Engineer: The target is an HMA domain-containing protein from Bacteroidota. How does a nanobody match a site where an acidic loop lies beside strands bearing both arginines and hydrophobic side chains?

The target sequence: MIEVFKTNVREASASIILVQKLLEHYPKSRISFDLEDCDRILRIEQKDVCPKKVSSVLAELGYFCEVLED

The starting nanobody: QVQLQESGGGLVQPGGSLRLSCTASESLSSFFRVGWYRQISGKERELVARIIIYTSRTDYSDSVKGRFTITRDNTKNTVYLQMNSLKRGDTAVYYCNALDPLSPGNRNIWGQGTQVTVSS

Predicted complex (target, then binder):
């Protein structure tokens, strides 16, 4: 399954840290950001991703996250 | 290994039209975005048009807005560039590009390029 989120992450260094923290919760997932996109898209490929958990992880480091509509 | 194959380039008169195709070796849903860049002789590669796979949003360079249209066919793993009202300044090698998600980081996948020449 692929879950896709809009974020306000702007720095590659921050995205690396966030991927590492998300892997603590979803260790077998494929996680990456497209920071060049206007939505700074976060993509998580994993079974049963919880959007509230993902938002909580990003919020701990001061970042916004919500499920992308479309 | 992910591959992109372009086709549809050629010689066309000013005011003419061409349709480029870019077929991926895997589902388009595997990519963040797929698009077209071009390299005009003596210049750096520049964005022409792209489609954001997960939102279907399209971006165009100012030089092609209103003349070029990017579309896709997910059943054929193909992205199209319809080029209308071609000008001599559109002469370039056109490259398909896809942003392939990898963890950590992403990888740009490029096709081999297809020549478009606008000349009488």

Analyst: Substitutions in the binder can probe that, each judged against the best design so far, the reference. All structures and outcomes are computed, with a prediction model's interface score standing in for laboratory measurement. Numbering is sequential along each chain, not an antibody scheme.

Engineer: The first round puts tryptophan in place of Pro101 and leucine in place of Asn106, in CDR3. The proline rests on target Arg43, and the asparagine hydrogen-bonds to target Ser32 and the Phe33 backbone. What happens?

Analyst: The pair is far inferior by the score, with no reliable placement of the binder. Added bulk or lost hydrogen bonds could be responsible.

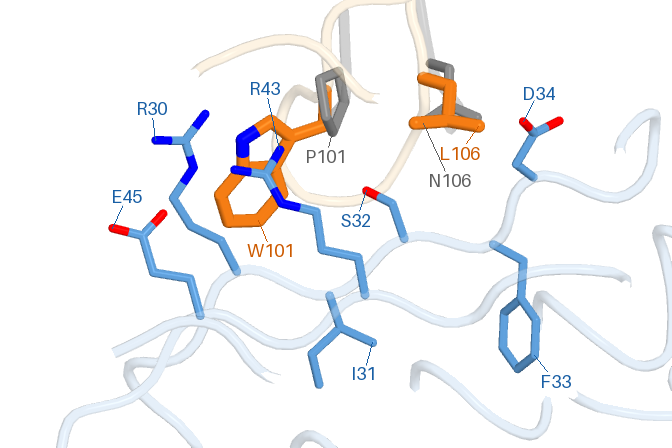
Tryptophan in place of Pro101 and leucine in place of Asn106 near target Ser32 and Arg43, with old side chains gray, new ones orange and target residues blue. The close-ups each come from a single predicted structure, whose polar contacts are dashed; the text follows the consensus of the predictions, so the two can differ.

Engineer: And leucine in place of Tyr54? That CDR2 tyrosine lies against target Val4 and Arg43, hydrogen-bonding to the latter.

Analyst: Far inferior by the score, and the binding pose is uncertain. Leucine probably cannot replace a flat, polar ring beside arginine.

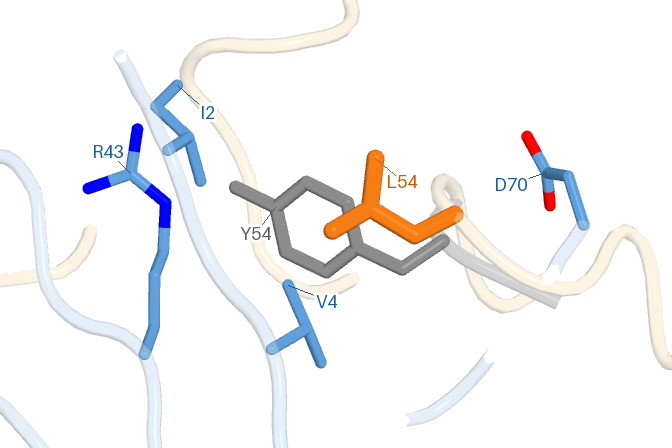
Leucine in place of Tyr54, near target Val4 and Arg43.

Engineer: Arg33 in CDR1 forms salt bridges with target Asp34 and Glu36. What about tyrosine in its place?

Analyst: That is far inferior by the score. No dependable complex emerges, plausibly because neutral tyrosine cannot balance those carboxylates.

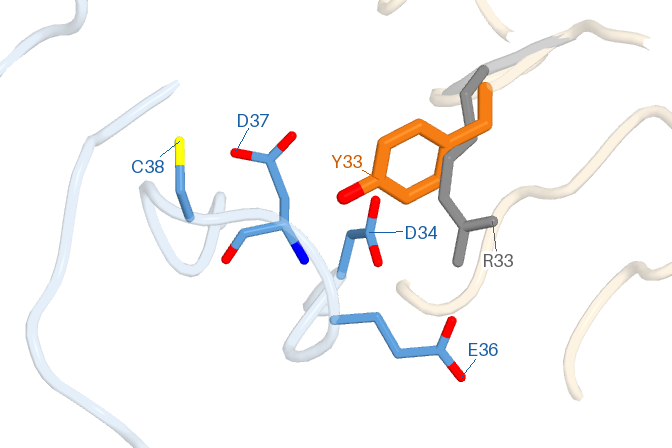
Tyrosine in place of Arg33, overlaid on the reference pose near target Asp34 and Glu36.

Engineer: How does valine fare in place of Arg57, which pairs with target Asp37 and Asp39 from CDR2?

Analyst: By the score it is far inferior, and its placement is unresolved. Valine presumably lacks both the reach and the charge for this acidic loop.

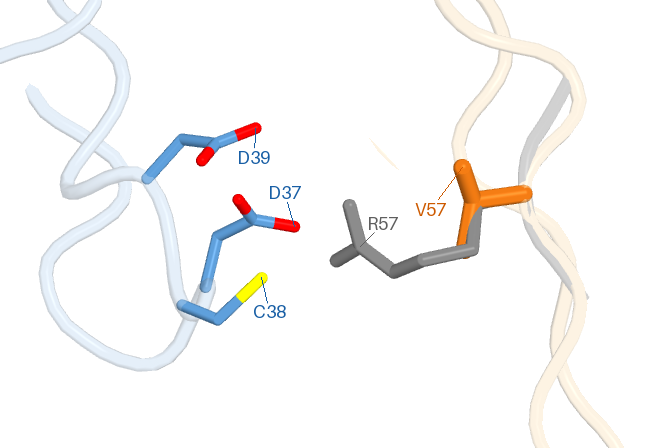
Valine in place of Arg57, overlaid on the reference pose near target Asp37 and Asp39.

Engineer: Phe32 in CDR1 nestles among target Ser32, Phe33, Asp34, Ile41 and Arg43. Suppose leucine takes its place?

Analyst: The variant is far inferior by the score, without a trustworthy pose. Hydrophobicity alone seems insufficient, and the ring's shape may matter.

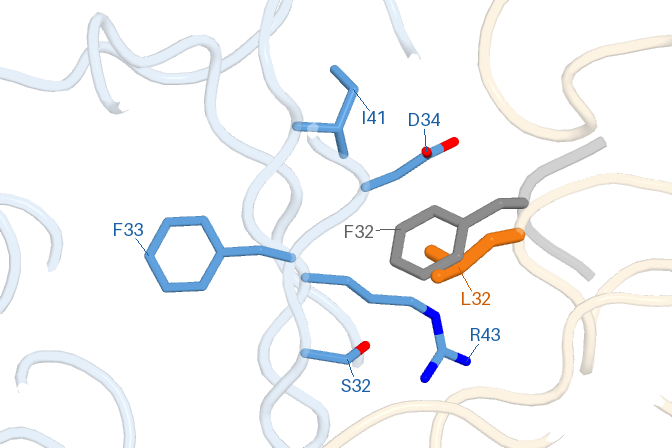
Leucine in place of Phe32, near target Phe33 and Ile41.

Engineer: What about tryptophan in place of Arg33, the partner of target Asp34 and Glu36?

Analyst: Far inferior by the score, again with no settled pose. Both aromatic replacements remove the positive charge, which suggests that charge is what this position supplies.

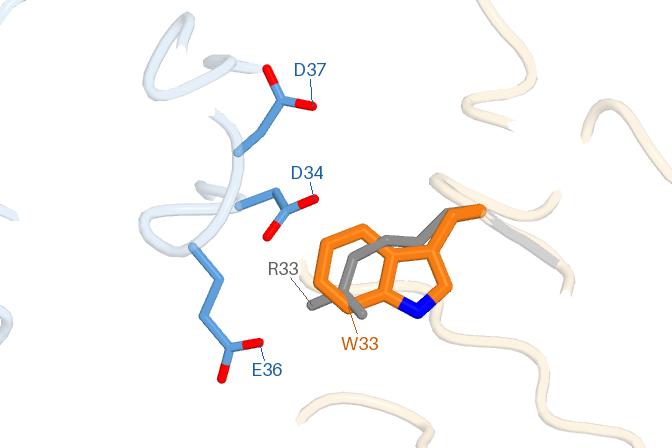
Tryptophan in place of Arg33, overlaid on the reference pose near target Asp34 and Glu36.

Engineer: Next come tyrosine in place of Phe32, beside target Ile41, and phenylalanine in place of CDR3's Leu99, which leans on target Asp34.

Analyst: Together they are far inferior by the score and cannot be placed reliably. Either larger side chain might crowd the interface. The starting design remains the reference.

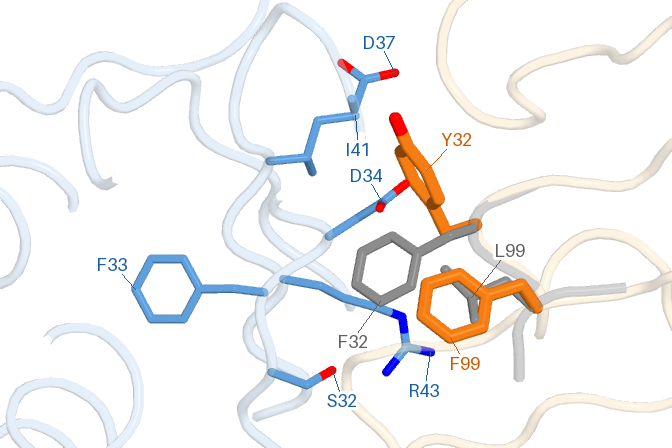
Tyrosine in place of Phe32 and phenylalanine in place of Leu99, overlaid on the reference pose near target Asp34 and Ile41.

Engineer: And threonine in place of Ser103? This CDR3 serine contacts target Arg30 and hydrogen-bonds to the target's Ile31 backbone.

Analyst: That is superior by the score and becomes the reference. Threonine keeps the hydrogen bond and packs against target Leu23 instead of Arg30. Binder Pro104 meets target Val19, while binder Phe32 leaves target Ser32. The extra methyl likely adds hydrophobic contact without sacrificing the hydroxyl.

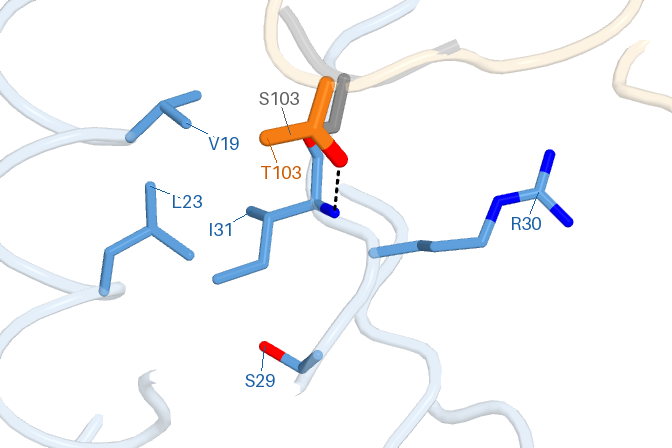
Threonine in place of Ser103, near target Leu23 and Ile31.

Engineer: Now serine in place of Ile52 and alanine in place of Pro101. The CDR2 isoleucine grazes target Asp37 and Ile41; the proline contacts target Arg43, its backbone bonding to target Arg30.

Analyst: Superior by the score, so both carry forward. Ser52 only brushes target Asp37, and the Ala101 backbone bonds to target Ser32 and Arg43. The binder's Ser29 backbone also bonds to that arginine, and Phe32 regains target Ser32. However, binder Leu102 loses its backbone bond to that serine, and Thr103 loses its hold on target Leu23 and Ile31. Smaller residues may let the loops resettle, but neither substitution can take sole credit.

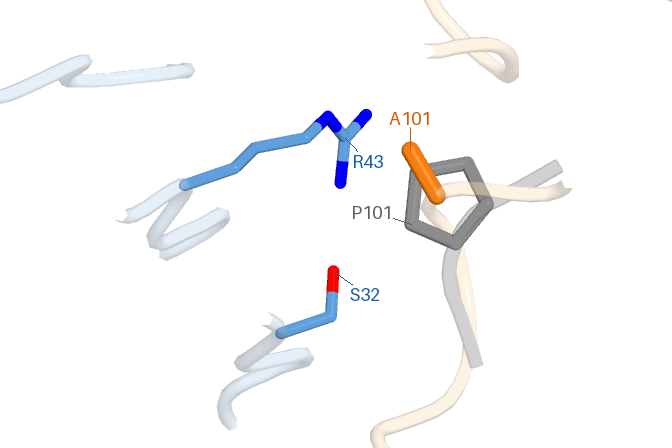
Alanine in place of Pro101, near target Ser32 and Arg43.

Engineer: What of threonine in place of Ser52, beside target Asp37, with tyrosine in place of CDR3's Leu102, which lies on target Arg30?

Analyst: The combination is far inferior by the score. Thr52 hydrogen-bonds to target Asp37, Tyr102 stays on target Arg30, and binder Tyr54 reaches target Ile41. Binder Ser29 loses its bond to target Arg43, but the contacts hardly explain so large a drop.

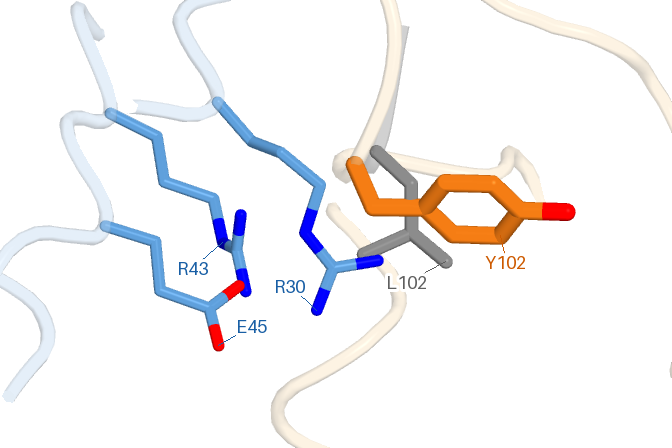
Tyrosine in place of Leu102, near target Arg30 and Arg43.

Engineer: And histidine in place of Tyr54, which contacts target Val4 and hydrogen-bonds to target Arg43?

Analyst: It is inferior by the score. Histidine touches both residues, but the hydrogen bond disappears, as does binder Ala101's bond to that arginine. Those losses may explain the cost.

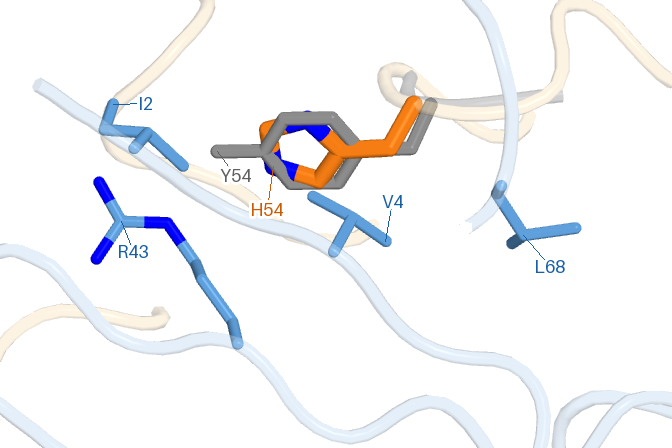
Histidine in place of Tyr54, near target Val4 and Arg43.

Engineer: Pro104 in CDR3 now skims target Val19, Ile31 and Ser32. What does leucine do in its place?

Analyst: The score is about level, so proline stays. Leucine packs against target Ile16 and Val19. Binder Asp100 gains a salt bridge to target Arg30, Thr103 regains its hydrogen bond, and the Ala101 backbone trades target Ser32 and Arg43 for Arg30. Gains and losses perhaps cancel.

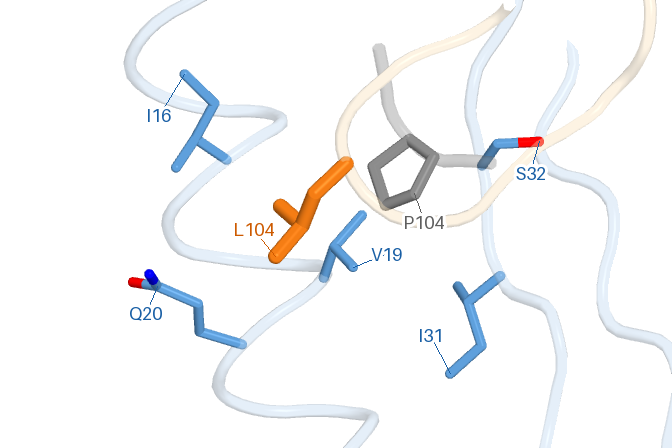
Leucine in place of Pro104, near target Ile16 and Val19.

Engineer: Consider histidine in place of Tyr54 with valine in place of Thr103. The tyrosine engages target Val4 and Arg43; the threonine only grazes target Ile31 and Ser32.

Analyst: This round is inferior by the score. His54 keeps only target Val4, and Val103 brushes target Ser32. Binder Arg57 loses its bridge to target Asp37, and Ala101 its bond to target Arg43. Lost polar contacts are a plausible cause.

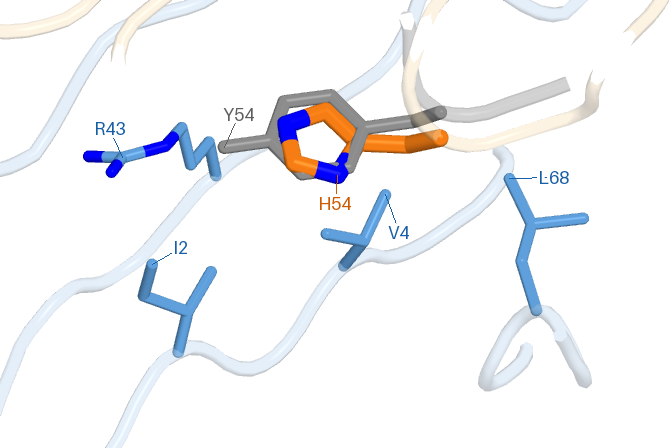
Histidine in place of Tyr54, near target Ile2, Val4 and Arg43.

Engineer: What about glycine in place of Pro104, with its faint contacts to target Val19, Ile31 and Ser32?

Analyst: Glycine is superior by the score and joins the reference. It has no stable contact itself, but binder Thr103 hydrogen-bonds to the target's Ile31 backbone and Asn106 to target Ser32, while Ala101 releases its bonds to target Ser32 and Arg43. Flexibility probably helps the neighbors align.

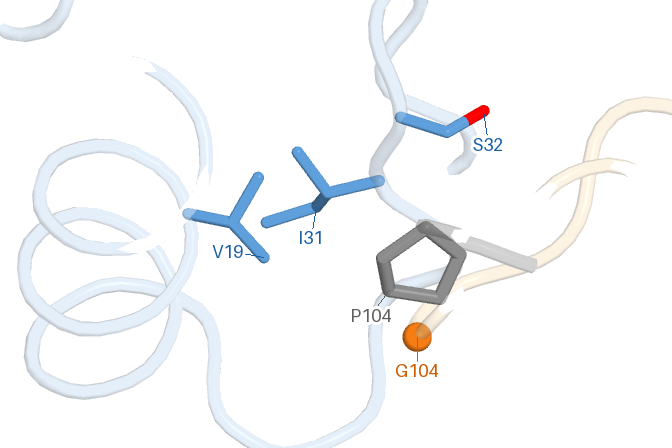
Glycine in place of Pro104, near target Val19 and Ile31.

Engineer: On this reference, how do histidine in place of Tyr54 and valine in place of Thr103 fare? The tyrosine touches target Ile2, Val4 and Arg43, and the threonine bonds to target Ile31.

Analyst: They are inferior by the score. His54 retains only target Val4, and Val103 lies against target Leu23, Ser29 and Arg30. Binder Leu99 meets target Asp34, and the Gly104 and Gly105 backbones bond to target Ile31 and Ser32, respectively. These gains apparently cannot offset the lost side-chain hydrogen bonding.

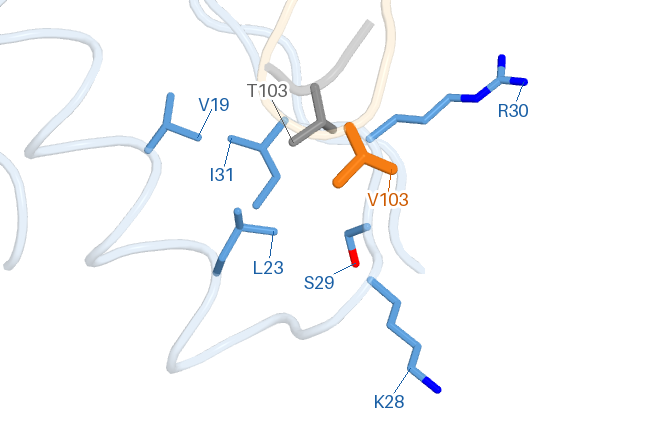
Valine in place of Thr103, near target Leu23, Ser29 and Arg30.

Engineer: And valine in place of Thr103 alone, where the hydroxyl meets the target's Ile31 backbone?

Analyst: Far inferior by the score. The same valine packing and glycine bonds appear. Valine is nearly threonine's shape, so the missing hydroxyl is the likely cause. Why the drop exceeds the pair's is unclear.

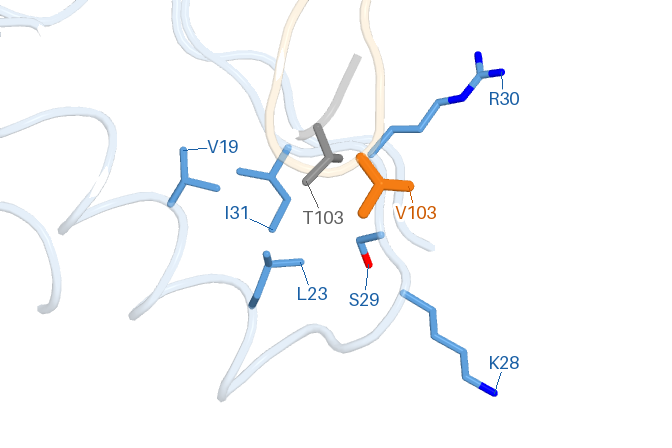
Valine in place of Thr103, near target Leu23 and Ile31.

Engineer: Then histidine alone in place of Tyr54, against target Ile2, Val4 and Arg43?

Analyst: The score is essentially unchanged, and tyrosine stays. Histidine keeps just target Val4, so tyrosine's other contacts seem dispensable here. The cost of this substitution apparently depends on the rest of the binder.

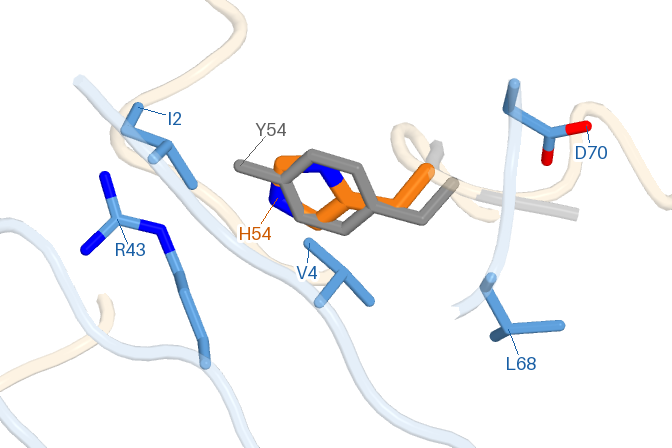
Histidine in place of Tyr54, near target Ile2, Val4 and Arg43.

Engineer: Next are arginine in place of Thr55 and aspartate in place of Thr103. The first threonine, in CDR2, skirts target Asp37, Asp39, Ile41 and Leu68; the second bonds to target Ile31.

Analyst: By the score, the pair is far inferior. Arg55 bridges both target aspartates and rests on Leu68, but binder Arg57 loses target Asp39. Asp103 scarcely reaches target Ile31. Binder Ala101 replaces Asn106 in bonding to target Ser32, and Leu99 meets target Asp34. Competing arginines or the lost hydroxyl could be responsible.

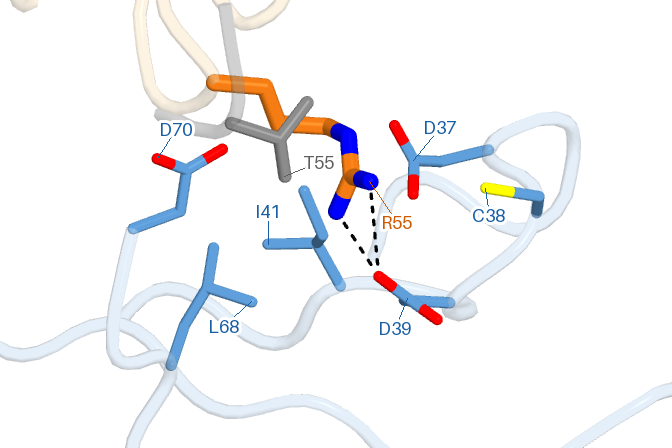
Arginine in place of Thr55, near target Asp37, Asp39 and Leu68.

Engineer: What about glutamate in place of Gly105, a CDR3 residue with no lasting target contact?

Analyst: It is inferior by the score. Glutamate merely grazes target Ser32, although binder Thr103 reaches target Leu23 and the Leu102 and Gly104 backbones bond to target Ser32 and Ile31, respectively. These contacts do not explain the decline.

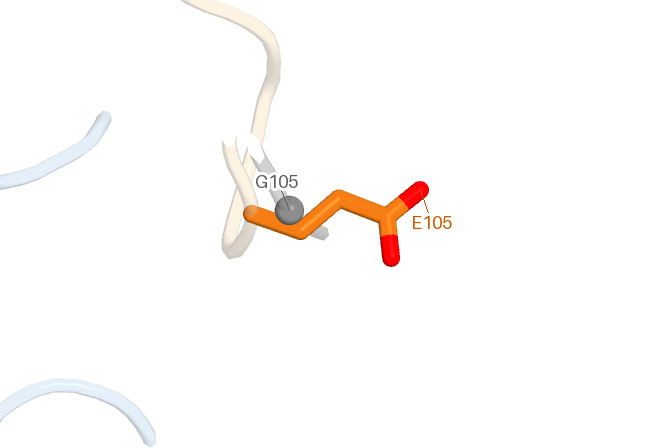
Glutamate in place of Gly105, with no target residue near enough to draw.

Engineer: Which design is best overall?

Analyst: The one carrying Ser52, Ala101, Thr103 and Gly104. It is far superior to the start by the score, with a confidently predicted interface.

Its sequence: QVQLQESGGGLVQPGGSLRLSCTASESLSSFFRVGWYRQISGKERELVARISIYTSRTDYSDSVKGRFTITRDNTKNTVYLQMNSLKRGDTAVYYCNALDALTGGNRNIWGQGTQVTVSS

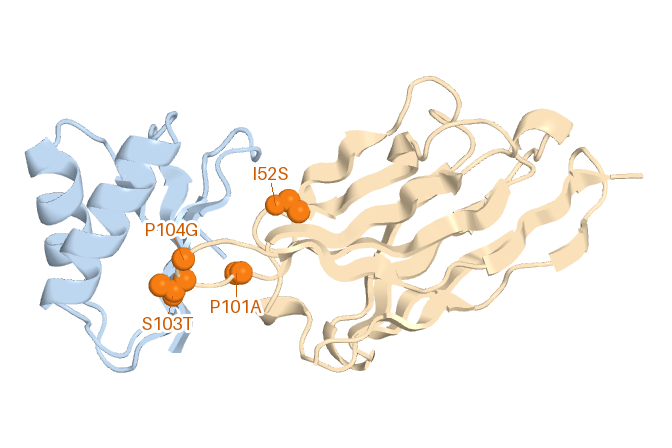
The whole final complex, target pale blue and binder pale orange, with side chains that differ from the start as orange spheres.

Engineer: So what does this target want from a binder?

Analyst: The predictions favor arginines facing its acidic patch: binder Arg33 for target Asp34 and Glu36, and Arg57 for target Asp37 and Asp39. They favor rings against its strands, with Phe32 by target Ile41 and Arg43 and Tyr54 by target Ile2, Val4 and Arg43, though histidine is tolerated at 54 once Gly104 is present.

In CDR3, they favor small or polar residues along the target's strand. Asp100 and the Ala101 backbone engage target Arg30, Thr103 offers a hydroxyl to the target's Ile31 backbone, and Asn106 bonds to target Ser32 and Phe33, with flexible Gly104 between. They disfavor removing either arginine's charge, replacing either ring with leucine, putting glutamate at 105, or trading the hydroxyl at 103 for more hydrophobic packing.